# A minibinder for the UPF0102 protein HMPREF0043_01988

An exposed β-strand edge beside a helix poses two chemical problems at once. A partner must align its backbone with the strand's free hydrogen-bonding groups while fitting its side chains against the neighbouring, largely nonpolar surface. The UPF0102 protein HMPREF0043_01988 from Actinomycetaceae presents such a site to a 69-residue minibinder. All structures and outcomes here are computed, and none has been tested by experiment.

Target sequence: MSFTVPALSVDAGARELGEWGEEVAARLLTAHGYAVLARNWRCRHGELDIVASAPAASTVVGVEVKTRRKGGRVGAIEAVSPEKAARLRRLLAAWADEHDARCDRLRVDLLAITVDDAGECLVEHVEGLS

Starting binder: MKIKNIIISFRSPSLIFEFDNGGWLEIRYSTFEPEDLNPENVKKYLEERYGDSGVDIDLIAAIYLALVQ

Modelled complex:
């Protein structure tokens, strides 16, 4: 079986880039001991990219995945405003309520992926956007 | 010692781990033949090279396996 890091075409548009980034994020979370509970969960108030249980006991995490090419106007970390973070927290609470999740803590994280034109993809995990 | 950043390089090609103390390590995607790509072998490879360094061998192996398979 050949090497299979999810392939990313040099010309990938925003949709392909986002799909690639989410797959990388899910694999990394799983490797870190998270259990992925949902992907692309939608309700009438918005959507969550990934919902996962953290390896620390009783914490459910909503993970926002932002994949950007280097040199954009706003860096991936800066792309999550305080207003967006607050909305993500409300969406995570709604997910938890709908699924009767019994956990001690809800947390919202950012997984930021920056792709440069040389084929280097930097992955940063920011725990707790609050 | 904690992983600060992970770099997925299509150019090298390799997986690069940058740590919070400024150190780093690199594992080429081709390091293992497919039949040898398993947790025991990856961990052994890392232990032999980085066992005294304080890096989390089990985590690095898990990340490598999750991305390279």
């Amino acid at each position: 079986m050949s090497f299979t890091v999810p392939a990313l075409s040099v010309d990938a548009g925003a949709r392909e880039l986002g799909e690639w980034g989410e797959e990388v994020a899910a694999r990394l979370l799983t490797a870190h001991g998270y259990a992925v509970l949902a992907r692309n969960w939608r309700c009438r108030h918005g959507e969550l990219d990934i919902v996962a249980s953290a390896p620390a006991a009783s914490t459910v995490v909503g993970v926002e995945v932002k994949t950007r090419r280097k040199g954009g106007r706003v860096g991936a970390i800066e792309a999550v405003s305080p207003e967006k973070a607050a909305r993500l927290r409300r969406l995570l609470a709604a997910w938890a309520d709908e699924h009767d999740a019994r956990c001690d803590r809800l947390r919202v994280d950012l997984l930021a992926i920056t792709v440069d034109d040389a084929g280097e993809c930097l992955v940063e995990h920011v725990e707790g956007l609050s | 010692m904690k992983i600060k950043n992970i770099i997925i390089s299509f150019r090298s090609p390799s997986l690069i781990f940058e740590f919070d103390n400024g150190g780093w390590l690199e594992i080429r995607y081709s390091t293992f033949e497919p039949e040898d790509l398993n947790p025991e072998n990856v961990k052994k490879y890392l232990e032999e090279r980085y066992g005294d360094s304080g890096v989390d061998i089990d985590l690095i192996a898990a990340i490598y396996l999750a991305l390279v398979q």

The binder's first strand pairs with target Cys121 and Val123, the following loop reaches target Trp20, and the second helix lies against target Arg27, Leu28, Ala31 and His32. Each mutant is made from the best design so far, called the template, and compared with it. Residues belong to the binder unless assigned to the target.

1. The substitution p.Ile7Val shortens a first-strand residue that only grazes target Glu120, Cys121 and Leu122. The takeaway is that predicted binding holds about steady, and the template is retained. Valine grazes the same residues, so the missing carbon probably contributes little.

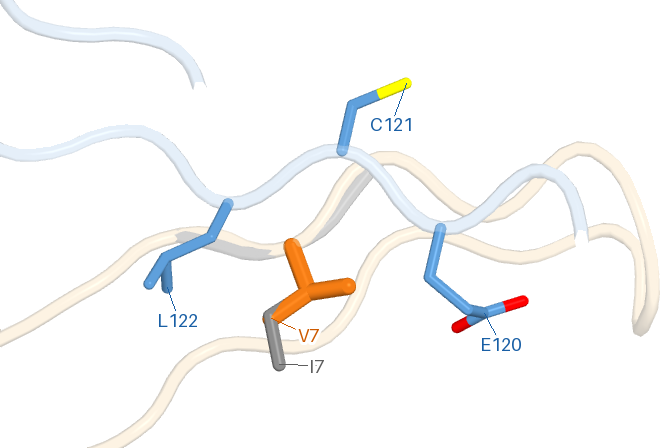
The p.Ile7Val site beside target Glu120, Cys121 and Leu122, with the old side chain gray, the new one orange and target residues blue. Each close-up shows one of several predicted models, with close polar atoms joined by dashes; the text goes by what most predictions agree on, which may be fewer bonds.

2. In p.Arg28Phe/p.Tyr29Phe/p.Glu40Lys, only the loop residue Tyr29 starts with steady contacts, against target Phe3 and Val5. With the template as the baseline, the mutant sharply lowers predicted affinity. Phe29 keeps target Phe3 but loses Val5, and target Cys121 meets Ile8 in place of Phe10. The lost hydroxyl may matter, but so may the altered charges in the third strand and first helix.

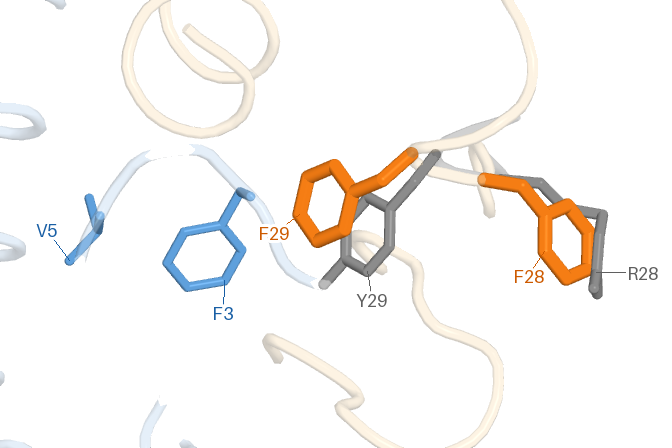
The p.Tyr29Phe and p.Arg28Phe sites, with target Phe3 and Val5.

3. The substitution p.Trp24Ser removes a large third-strand ring that has no lasting target contact. If it is built in, the target is expected to find the binder an essentially unchanged partner, and the template stays. Serine makes no contact either, which suggests that recognition does not need the ring.

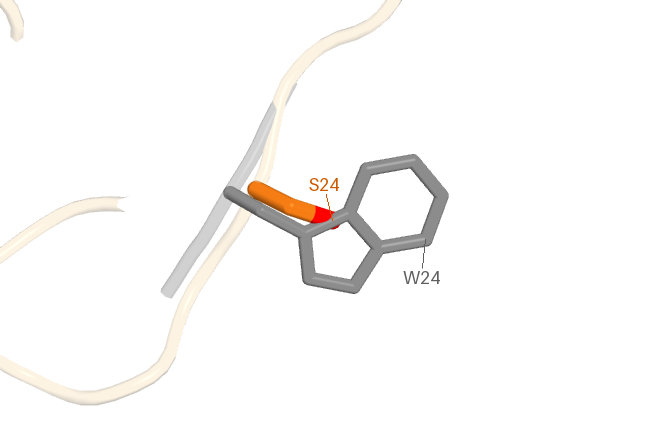
The p.Trp24Ser site, with no target residue near enough to draw.

4. The mutant p.Met1Pro/p.Trp24Ser/p.Glu33Ser repeats that substitution and adds two at loop positions that also lack steady target contact. Here modelled binding improves, and the mutant becomes the template. None of the new residues engages the target, but Leu37 now rests against target Phe3. Since p.Trp24Ser alone is neutral, the gain presumably involves the other substitutions or the combination, perhaps through a shift in the loop carrying Leu37.

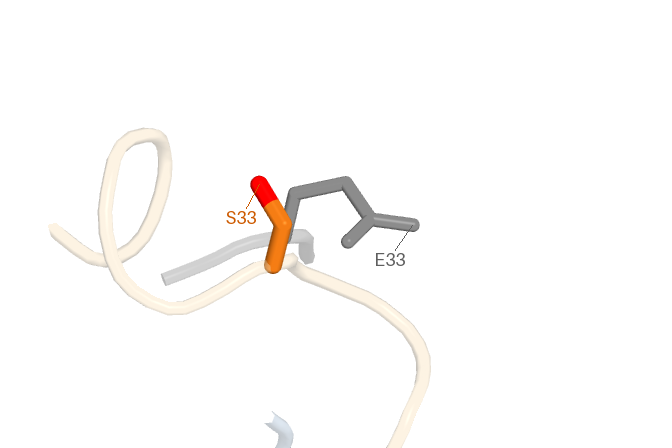
The p.Glu33Ser site, with no target residue within drawing range.

5. The mutant p.Asn5Asp/p.Ile8Leu/p.Ala66Glu alters both strand and helix. Asn5 touches target Leu122, Ile8 lies against target Val5 and Val24, and Ala66 contacts target Arg27, partly through a backbone hydrogen bond. Relative to the template, computed affinity falls steeply. Asp5 sits near the like charge of target Glu124, Leu8 loses target Val5, and Glu66 spreads onto target Thr30 and Ala31 but loses the hydrogen bond. Repulsion and poorer packing are both plausible causes.

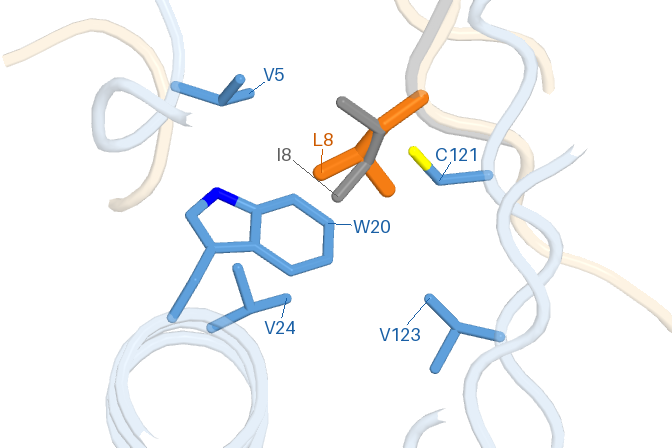
The p.Ile8Leu site among target Val5, Trp20, Val24, Cys121 and Val123.

6. In p.Leu37Tyr/p.Ala62Pro/p.Val68Tyr, the original Leu37 and Val68 touch target Phe3, while Ala62 meets target Ala31. With these substitutions, the target is predicted to find the binder a far looser partner. No reliable bound arrangement emerges. Proline lacks the amide hydrogen that a helix needs and may distort the second helix, although either bulky tyrosine could also interfere.

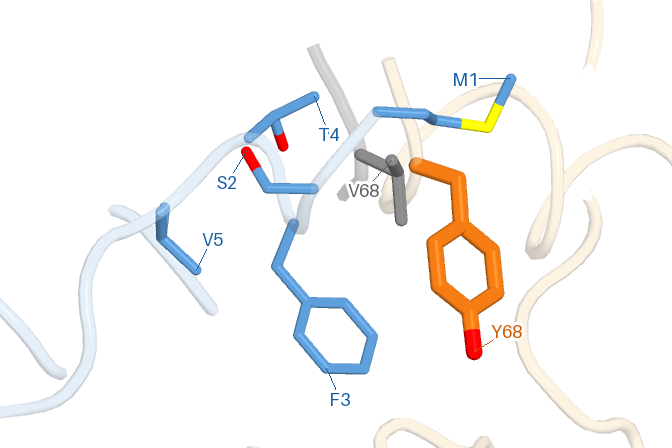
The p.Val68Tyr site beside target Met1 through Val5.

7. The substitution p.Ile63Gln places an amide where the second helix contacts target Ala31 and His32. The result is that predicted binding deteriorates severely, and the complex cannot be modelled with confidence. This patch probably needs a nonpolar side chain, since burying an amide costs hydrogen bonds to water.

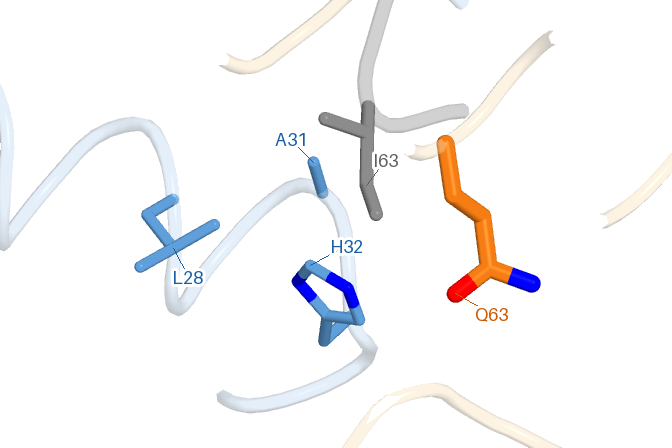
The p.Ile63Gln site with target Leu28, Ala31 and His32.

8. One helical turn along, p.Leu67Thr replaces a leucine lying against target Arg27 and Leu28. Taking the template as the baseline, it greatly lowers expected affinity. The binder's placement becomes uncertain. Threonine is shorter and carries a hydroxyl, so it likely covers this hydrocarbon surface poorly.

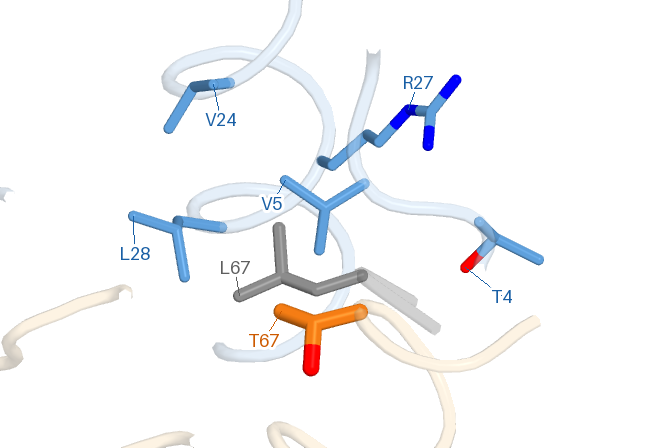
The p.Leu67Thr site near target Val5, Val24, Arg27 and Leu28.

9. The substitution p.Leu67Ile offers target Arg27 and Leu28 an isomer of the same leucine. The target is expected to find this mutant much the same partner, and the template keeps Leu67. Isoleucine contacts target Val5 and Leu28 and makes a backbone hydrogen bond to target Arg27. Because isoleucine and threonine both branch at the β-carbon, size and nonpolar character appear to matter more here than branching.

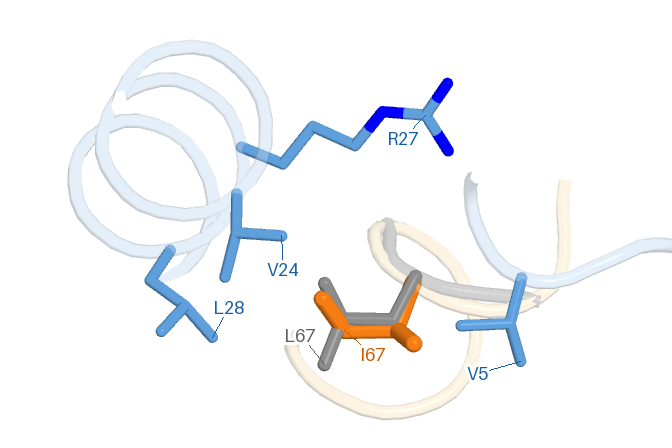
The p.Leu67Ile site near target Val5, Val24, Arg27 and Leu28.

10. The substitution p.Ile8Phe enlarges a strand residue whose side chain meets target Val5 and Val24 and whose backbone pairs with target Cys121. In the prediction, binding deteriorates greatly, leaving no trustworthy pose. Both residues are hydrophobic, so shape is the likely difficulty: a rigid ring may not fit while the strands remain paired.

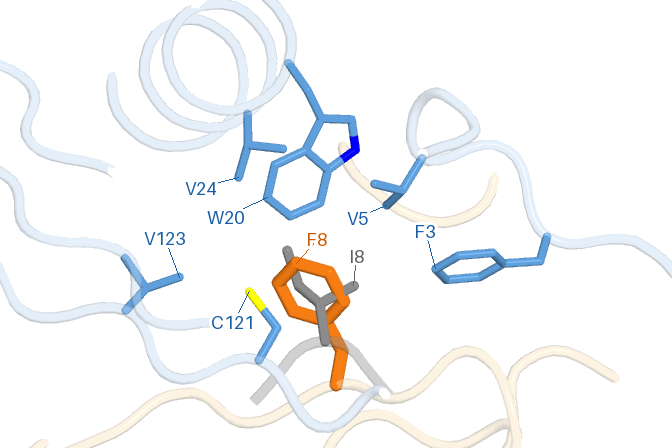
The p.Ile8Phe site among target Val5, Trp20, Val24, Cys121 and Val123.

11. In p.Ile6Met/p.Phe10Val/p.Gln69His, the original Ile6 pairs with the backbone of target Val123, and Gln69 touches target Arg27. Phe10 contacts target Val5, Leu8, Trp20 and Cys121 and bonds to the backbone of target Gly119. Against the template, modelled affinity is much lower. Met6 adds packing with target Leu28 and Val123, but Val10 loses the ring's nonpolar partners and His69 leaves target Arg27. Loss of the ring is a likely cause, though it is not isolated.

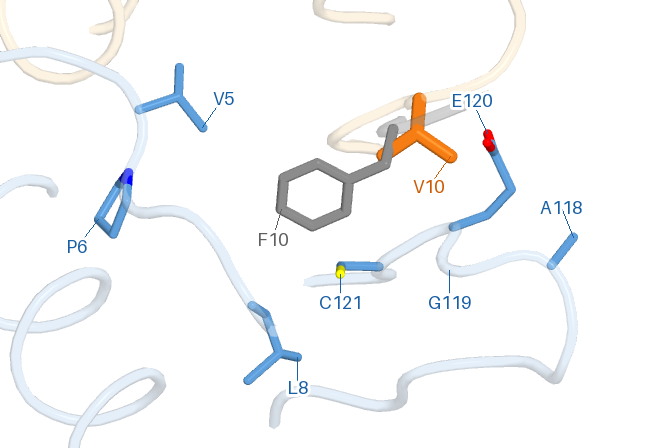
The p.Phe10Val site with target Val5, Leu8, Gly119, Glu120 and Cys121.

12. The mutant p.Ile7Leu/p.Ala62Leu/p.Val68Pro changes residues that, in this template, touch target Glu120, Ala31 and Phe3, respectively. If all three are introduced, the target is predicted to find a much looser partner. No dependable complex is obtained. Leu62 may crowd the facing helices, or Pro68 may disturb the end of the binder's helix.

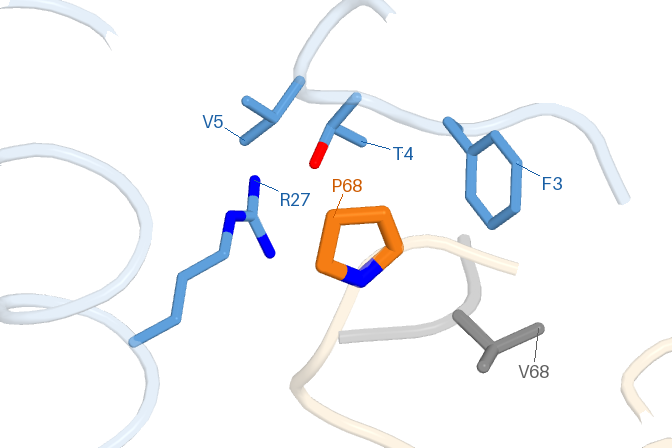
The p.Val68Pro site near target Phe3, Thr4, Val5 and Arg27.

13. The mutant p.Ile8Met/p.Phe10His/p.Pro34Val replaces two residues that share target Val5, along with a loop proline resting on target Ser2 and Phe3. The takeaway is a large deterioration in computed binding. With no credible pose, new contacts cannot be assigned. Flexible methionine and polar histidine may suit the nonpolar patch poorly, and removing proline may loosen the loop.

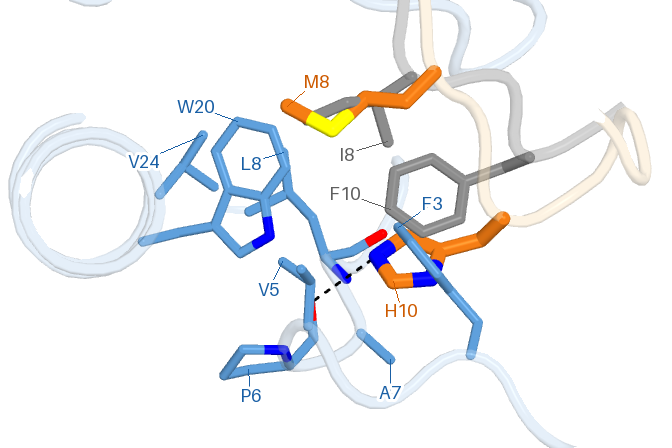
The p.Ile8Met and p.Phe10His sites with target Val5, Leu8, Trp20 and Val24.

14. In p.Arg11Asn/p.Ala62Tyr/p.Ile63Thr, the loop's Arg11 starts in a salt bridge with target Glu120, Ala62 meets target Ala31, and Ile63 covers target Ala31 and His32. With the template as the baseline, the mutant lowers predicted affinity. Asn11 hydrogen-bonds to the backbone of target Ala118 and Thr63 to target His32, while Tyr62 only brushes target Ala31. The new bonds apparently fail to repay the lost ion pair and packing.

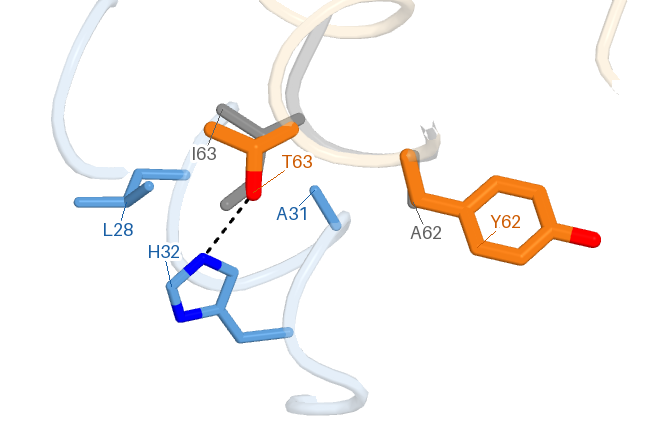
The p.Ile63Thr and p.Ala62Tyr sites with target Leu28, Ala31 and His32.

15. The mutant p.Pro1Met/p.Ser30Asp/p.Asp52Glu changes three loop residues without steady target contacts, restoring the original first residue. So altered, the binder is expected to be a far looser partner for the target. No bound position is established with confidence, and the contacts do not explain why.

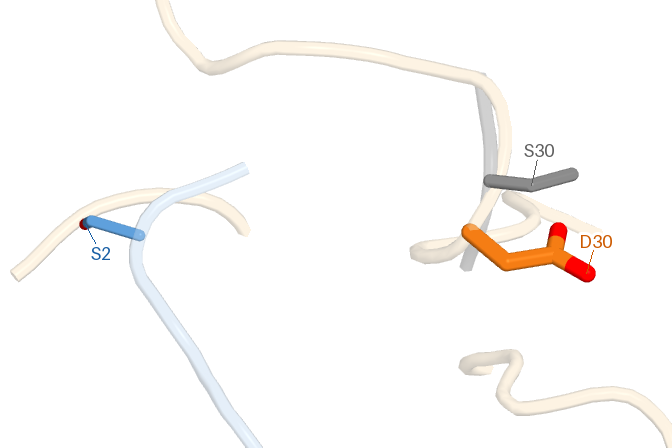
The p.Ser30Asp site near target Ser2.

16. The substitution p.Glu18Asn removes a charge from the second strand, at a position with no lasting target contact. The upshot is that predicted binding improves, and this mutant becomes the template. Asn18 also stays out of contact, but Ile8 gains target Val123 and Ile63 gains target Leu28, while Leu37 leaves target Phe3. The benefit seems indirect, perhaps a better seating of strand and helix.

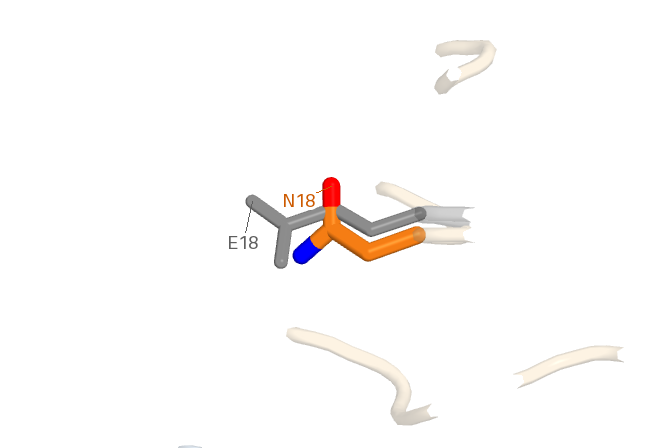
The p.Glu18Asn site, with no target residue close enough to show.

17. The mutant p.Phe10Ser/p.Arg11Phe/p.Val68Leu replaces the ring beside target Trp20, the arginine paired with target Glu120, and a valine that now only skims target Phe3 and Thr4. Compared with the template, computed affinity drops sharply. Ser10 hydrogen-bonds to target Gly119 but abandons the nonpolar cluster, while Phe11 and Leu68 scarcely reach the target. A ring at position 11 apparently cannot replace one at position 10, and the lost salt bridge may add to the cost.

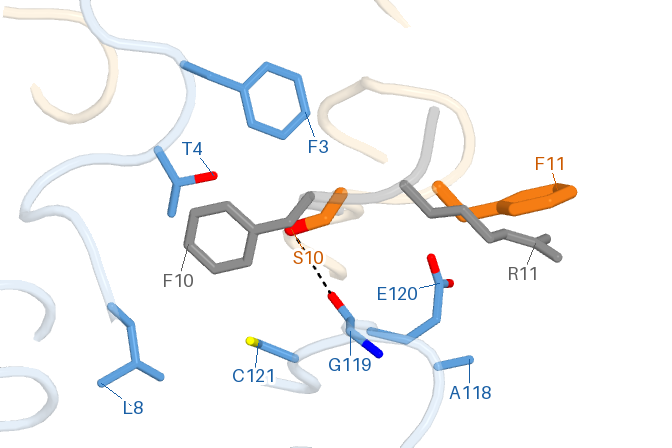
The p.Phe10Ser and p.Arg11Phe sites with target Leu8 and Ala118 through Cys121.

The best design overall is mutant 16, which carries p.Met1Pro/p.Glu18Asn/p.Trp24Ser/p.Glu33Ser. Its interface is modelled with confidence, and its predicted binding is far better than that of the starting binder.

Final binder: PKIKNIIISFRSPSLIFNFDNGGSLEIRYSTFSPEDLNPENVKKYLEERYGDSGVDIDLIAAIYLALVQ

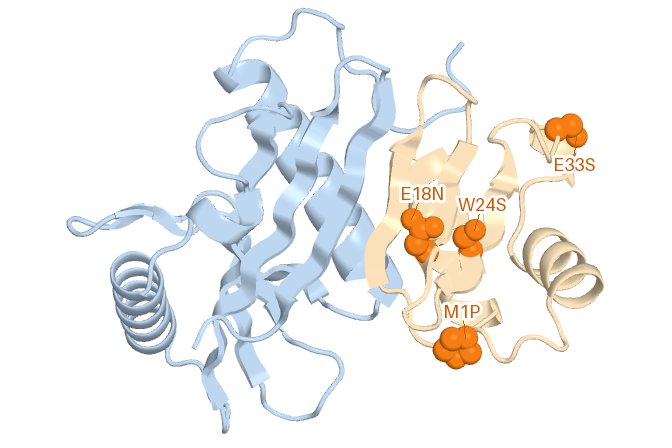
The whole final complex, with the target pale blue, the binder pale orange and side chains that differ from the start as orange spheres.

For this target, the predictions favour backbone pairing from Ile6, Ile8 and Phe10 to target Val123, Cys121 and Gly119, supported by closely fitted nonpolar side chains. Position 8 does best with isoleucine and tolerates phenylalanine poorly. An aromatic Phe10 and a cationic Arg11, which joins Ser9 in engaging target Glu120, also appear preferable, although both are changed only alongside other residues.

Against the target helix, the predictions favour isoleucine at 63 and leucine or isoleucine at 67, with polar replacements best avoided at both. Combined mutants suggest keeping Ala62 small, keeping proline out of the second helix and avoiding negative charge near target Glu124. The predicted gains come from preserving these contact residues while varying positions outside the interface.